Substitutions in a nanobody against a Myb-like domain-containing protein

Target, a Myb-like domain-containing protein from Asteroideae: MASSSNWTWEQNKAFENSLVAYNNDPDRFQKIAKLLGKTVEDVKLHYQNLVDDVKAIEEGKVPLPNYKGGDAQECNKKK

Starting nanobody, numbered sequentially along its chain: EVQLVESGGGVVQPGGSLRLSCAASGFTLGALIAYWYRQAAGIERELIAAISFFGRTYYVDSVKGRFTISRDNSENTMYLQMNSLRAEDTGLYYCARTEFGSRSRDRNALYIWGQGTLVTVSS

Modelled complex:
Amino acid sequence: MASSSNWTWEQNKAFENSLVAYNNDPDRFQKIAKLLGKTVEDVKLHYQNLVDDVKAIEEGKVPLPNYKGGDAQECNKKK
Amino acid sequence: EVQLVESGGGVVQPGGSLRLSCAASGFTLGALIAYWYRQAAGIERELIAAISFFGRTYYVDSVKGRFTISRDNSENTMYLQMNSLRAEDTGLYYCARTEFGSRSRDRNALYIWGQGTLVTVSS
């Protein structure tokens, strides 16, 4: 079970935006930490988890979603 | 609100070309993995192409050499260039993106989906 770090949905969206916006910034993790009220260590760990997920998908082929006319298998919107 | 909107579908003759767009709002499309799927009538959606955060691309064999996925992070938009279209390429084309965050422990099992854009290849 992965860490249950205290990242809200809104914080994750801001994190994603900051990763793309600060793509070439050598101080990106410090800036993201300040922006979100997280430690630099928390931000680095969160980034590593994202990288690990992406690499696992790339290396193990792109997984197909289990779409069988389902109703609860997709999360399309913020609550 | 999060949203994906596909566009660029239409009617085209065999051998023709179309370029689809998938625009994201409320989230950053390029942060994880984005996908194009298609659905012919009476068939489940099938994955056809993907592009990752790192820019690595994947294609199913039936579209390799004919379709090209790309992404423009400054426009928060993904594209599918479709060349040498065939009748069997007819269908609804959907974009999707994986989800990541503390609200979900089933990372990579959650997708954000668009509404679809229709591509019809007919003479």

All structures and outcomes here came from computed predictions, and no affinity was measured.

1. R107N underperformed the starting design in silico. In the binder's CDR3 loop, R107 had lain against target D53 and formed a salt bridge with it. Asparagine is shorter and uncharged, so loss of that pairing was a likely cause, although the variant could not be placed reliably on the target. The starting design remained the incumbent.

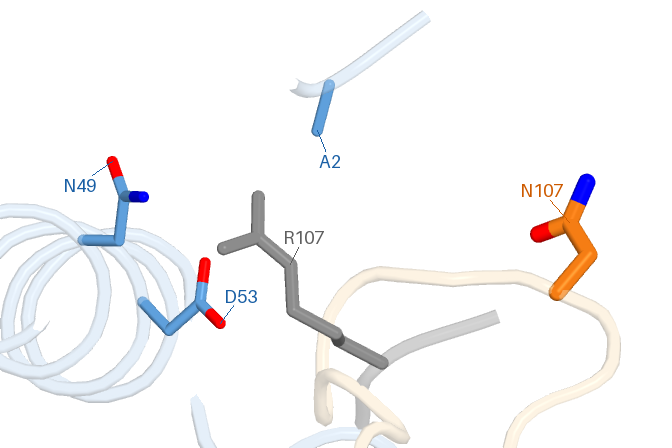
R107N laid onto the earlier pose, with the old side chain in gray, the new one in orange and target A2, N49 and D53 in blue. In every panel, a dashed line is a polar contact in that particular model; a bond that most other predictions lack is treated as absent in the text.

2. F54R/R103W was predicted to bind more weakly than the incumbent and was dropped. F54, in CDR2, had rested on target V51, V54 and K55, whereas R103, in CDR3, had no consistent partner. No dependable pose emerged for the variant. Putting a charge against two valines was plausibly costly, but the substitutions were not tested separately.

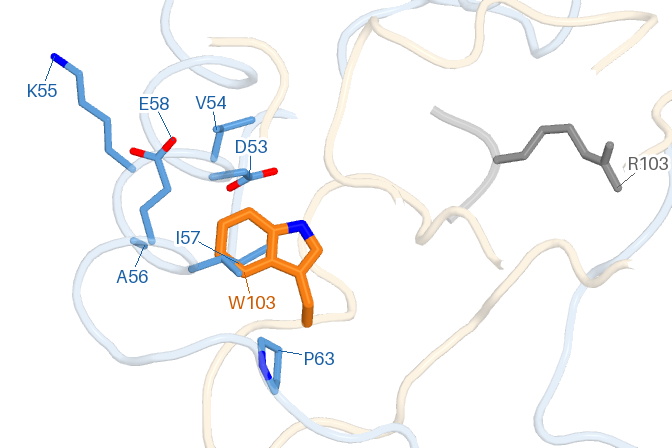
R103W laid onto the earlier pose, near target D53, I57 and P63.

3. I112L scored about level with the incumbent and was not kept. This CDR3 isoleucine had only grazed target N76, and leucine made no lasting contact. Exchanging similar hydrophobic side chains at the margin of the interface appeared to matter little.

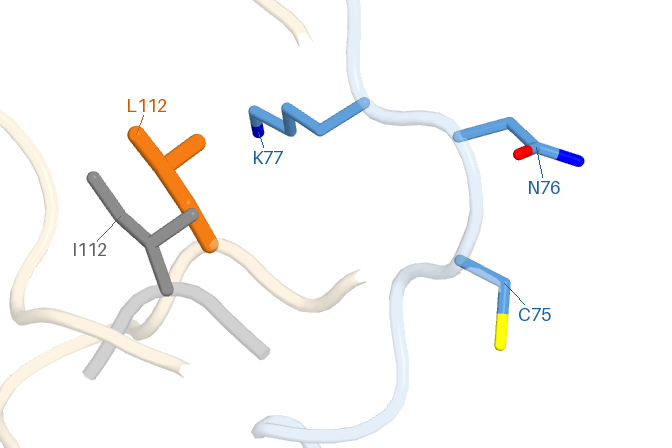
I112L beside target C75, N76 and K77.

4. The predicted effect of R97N was strongly negative, so arginine stayed. At the base of CDR3, R97 had formed a salt bridge with target E16 while lying close to the positive target K13. The variant's placement was uncertain, but the result suggested that pairing with E16 was worth much more than relief from the neighbouring like charge.

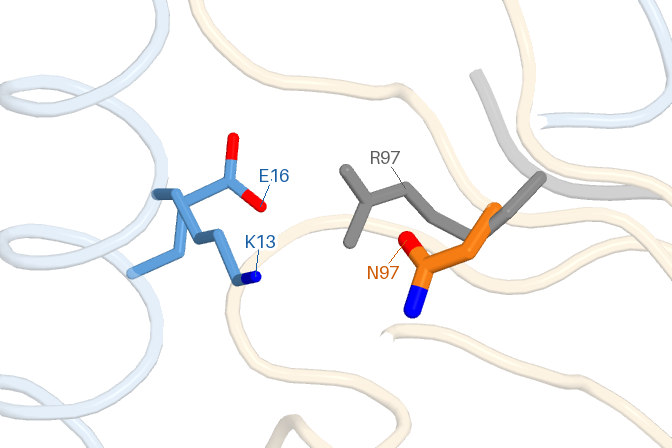
R97N with target K13 and E16.

5. R56K outperformed the incumbent in silico and took its place. Both arginine and lysine at this CDR2 position lay against target E58. Lysine keeps a positive charge beside that acid and has a smaller tip, but the unchanged contact did not explain the gain.

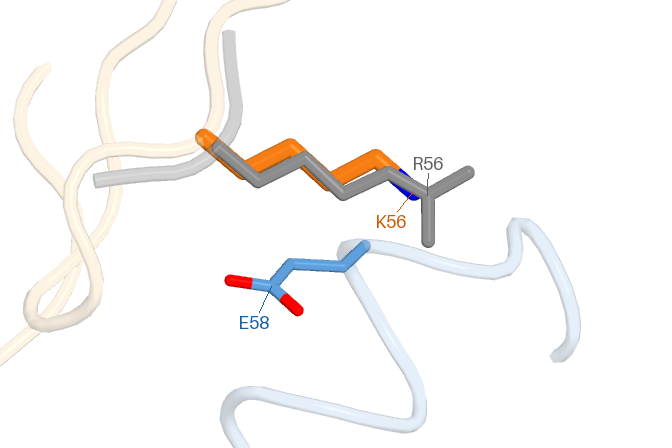
R56K next to target E58.

6. F54Q/N108Q scored far below the new incumbent and was discarded. It removed the CDR2 ring that had covered target V51, V54 and K55, and lengthened a CDR3 residue with no regular target contact. The modelling gave no trustworthy pose. Polar glutamine probably suited the valine patch poorly, though a cost from N108Q could not be excluded.

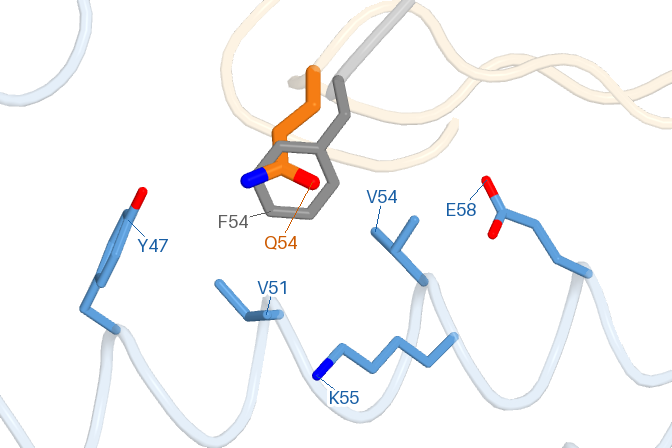
F54Q among target Y47, V51, V54, K55 and E58.

7. G30A was predicted to be harmful, and glycine was retained. Either residue at this CDR1 position merely brushed target V20, yet the binder shifted. Its V2, F27 and T28 lost their packing against target W9, K13 and N17, respectively, while framework R45 gained contact with target Y67. Glycine allows backbone shapes that alanine disfavours, so the methyl group may have disturbed how the loop sat.

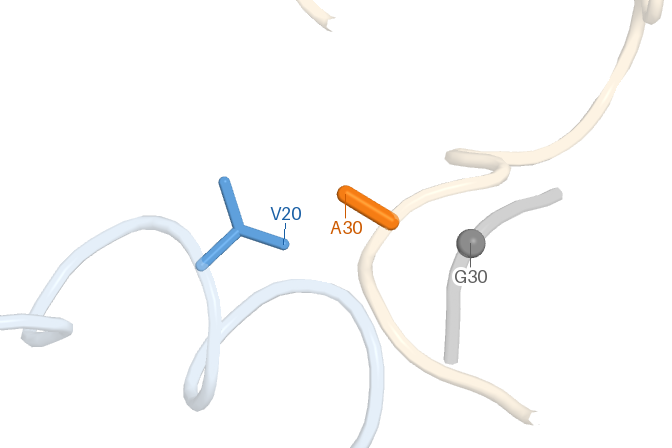
G30A near target V20.

8. G26A underperformed in silico and was also left behind. Neither glycine nor alanine at this CDR1 site held a steady contact with the target, and the only addition was binder Y58 against target E58. The contacts did not account for the decline; a need for glycine's backbone freedom was one possibility.

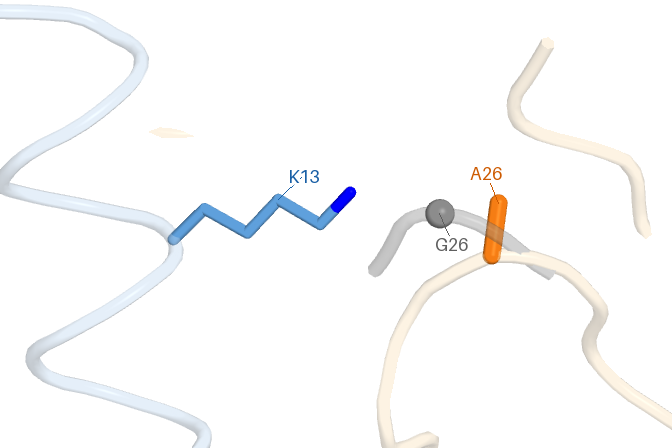
G26A with target K13.

9. F54R/N108D was predicted to bind much more weakly, leaving the incumbent in place. The binder again gave up its aromatic cover for target V51, V54 and K55, and could not be positioned with confidence. All three variants lacking F54 had fared poorly, which pointed to a need for that ring. However, both of the larger declines also involved binder N108, so it may have mattered despite having no stable target contact.

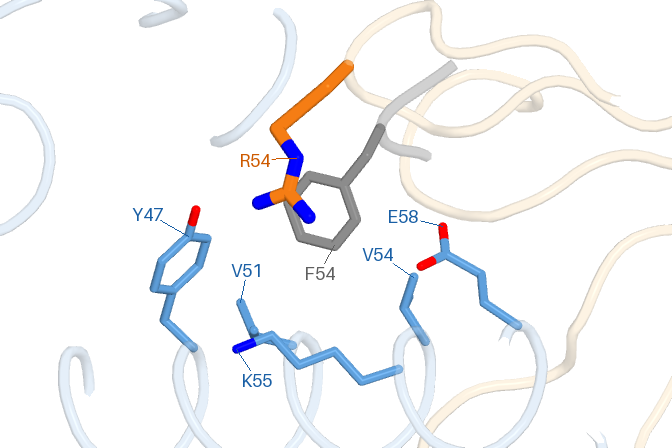
F54R among target Y47, V51, V54, K55 and E58.

10. T28S was predicted to be harmless but offered no advantage, so threonine stayed. Serine preserved this CDR1 residue's packing against target N17 and V20, and the hydrogen bond to N17 became one involving backbone. Binder R45, F53 and Y58 picked up contacts with target Y67, Y47 and L64, respectively, without net benefit. Threonine's methyl group seemed dispensable.

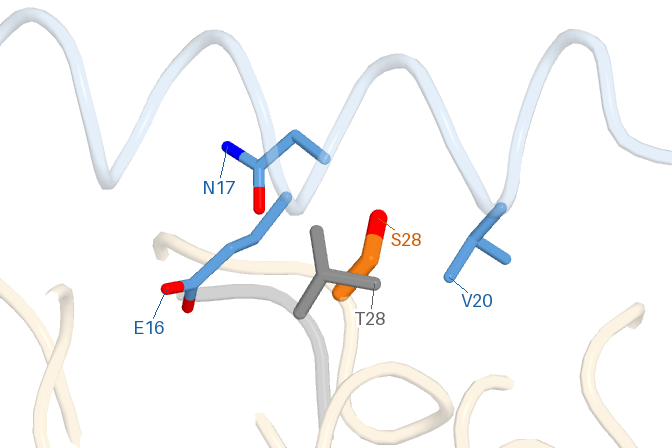
T28S beside target E16, N17 and V20.

11. For F100P, the predicted effect was positive, and it joined R56K in the incumbent. In the preceding pose this CDR3 phenylalanine had touched target N12; proline nestled against target W9, N12 and K13 as the binder shifted. Backbone hydrogen bonds appeared from binder G101 to target E16 and from binder G26 to target K13, although binder F27 left K13. Proline restricts the backbone and may have set the loop in a shape that fitted this helix.

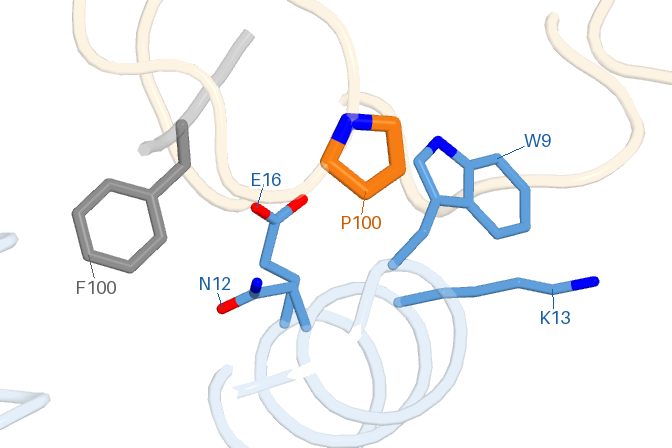
F100P with target W9, N12, K13 and E16, the old binder laid onto the new pose.

12. I33M/S104H made no appreciable difference in silico and was not carried forward. In CDR1, methionine kept isoleucine's contact with target I57 but lost target V54. In CDR3, histidine retained serine's backbone hydrogen bond to target D53 and its contact with I57, adding packing and another hydrogen bond to D53. Contacts elsewhere in CDR1 were reshuffled. Gains and losses may have cancelled, or both substitutions may have been neutral.

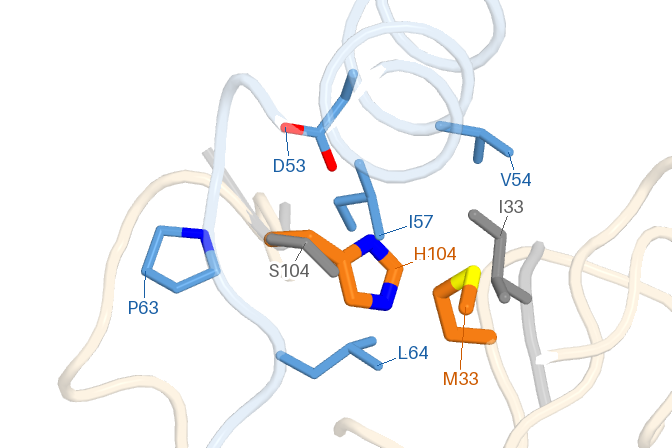
S104H and I33M near target D53, V54, I57, P63 and L64.

13. S52T/P100Y underperformed by a wide margin in silico and was rejected. In CDR2, threonine kept serine's hydrogen bond to target E58 and added contact with target V54. Tyrosine, in a shifted pose, lay against target D53, away from proline's site on W9, N12 and K13. The hydrogen bonds from binder G101 to target E16 and from binder R103 to target N49 disappeared. This rearrangement of CDR3 made P100Y the likelier cause.

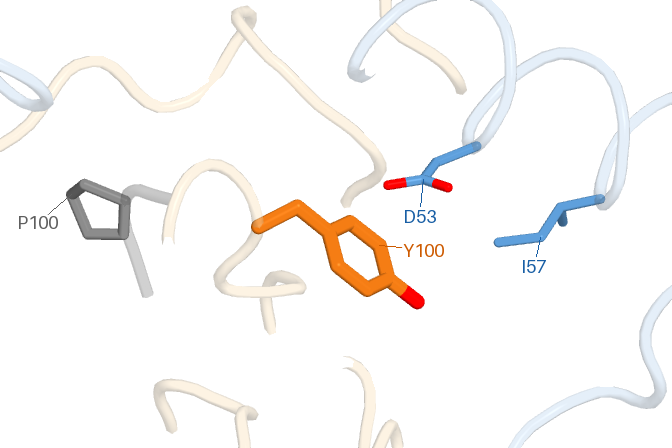
P100Y with target D53 and I57, the old binder laid onto the new pose.

14. S52R scored far below the incumbent, which stood. The small CDR2 serine had sat against target E58 and hydrogen-bonded to it. Arginine might seem a natural partner for glutamate, but no reliable complex was obtained. The position probably had room for a short hydroxyl side chain and too little for a long charged one.

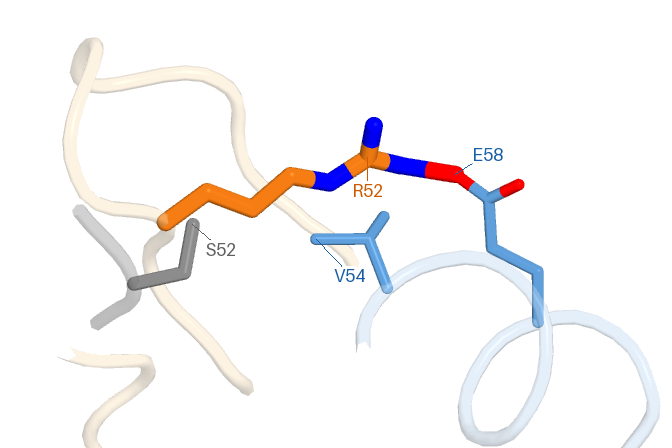
S52R beside target V54 and E58.

15. S52T/T98Q was predicted to bind more tightly and became the incumbent. T52 preserved the hydrogen bond to target E58 while reaching target V54, and neighbouring binder F53 gained contacts with target L50 and V54. Position 98, in CDR3, had no persistent target contact before or after. Threonine's extra methyl group offered a plausible explanation, though T98Q could have helped indirectly. The result also strengthened the case against P100Y in variant 13.

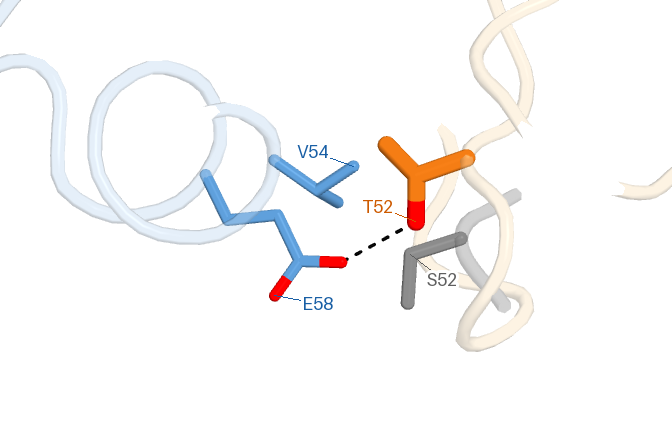
S52T beside target V54 and E58.

16. F27I/S104L was predicted to be helpful, and both substitutions were kept. In CDR1, F27 had packed against target K13, whereas isoleucine only skimmed K13 and N17. In CDR3, leucine gave up serine's side-chain hydrogen bond to target D53, kept the backbone one, and extended its packing from target I57 to D53, V54 and P65 as well. The pose shifted, taking binder I33 from target I57 to P65. Fuller coverage of this largely hydrophobic patch may have driven the gain, but neither substitution was tested alone.

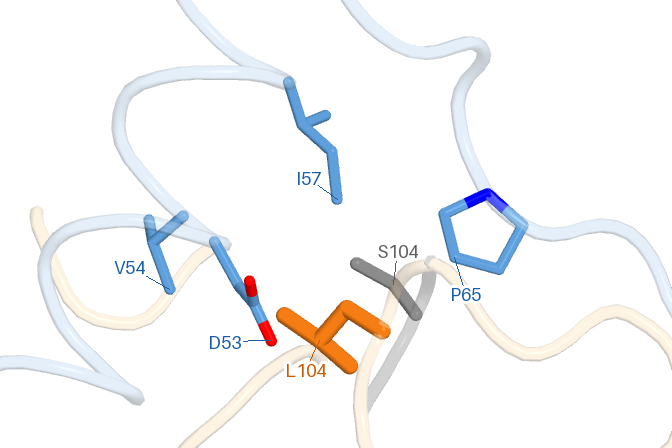
S104L among target D53, V54, I57 and P65.

The best design overall carried F27I/S52T/R56K/T98Q/F100P/S104L. It scored far above the starting nanobody, and its interface was predicted with confidence.

Final sequence: EVQLVESGGGVVQPGGSLRLSCAASGITLGALIAYWYRQAAGIERELIAAITFFGKTYYVDSVKGRFTISRDNSENTMYLQMNSLRAEDTGLYYCARQEPGSRLRDRNALYIWGQGTLVTVSS

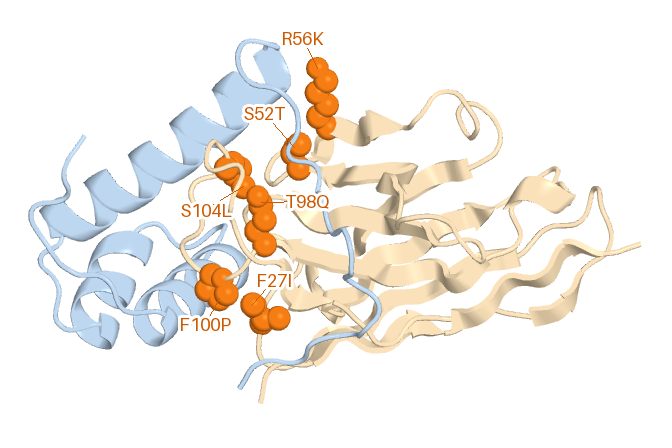
The whole final complex, with the target in pale blue, the binder in pale orange and the side chains that differ from the start as orange spheres.

Along the target helix running from W9 to V20, the predictions favoured arginine at binder position 97 to pair with target E16, and proline at 100 to fit against target W9, N12 and K13. In CDR1 they preferred glycine to alanine at 26 and 30, and accepted either threonine or serine at 28, beside target N17.

Along the target helix bearing V51, V54 and I57, they favoured hydrophobic cover from binder F53, F54 and L104, though the evidence came from contacts and paired substitutions. The acids bordering that patch suited polar or positive partners: a small hydroxyl side chain at binder 52 and lysine at 56 for target E58, and CDR3 arginines for target D53. Binder R107 supplied that salt bridge at the start, and R103 and R105 did so in the final model.

By the same predictions, the things to avoid were replacing binder R97 or R107 with a short neutral residue, putting a long charged side chain at 52 and, probably, placing a polar residue at 54 or an aromatic ring instead of proline at 100.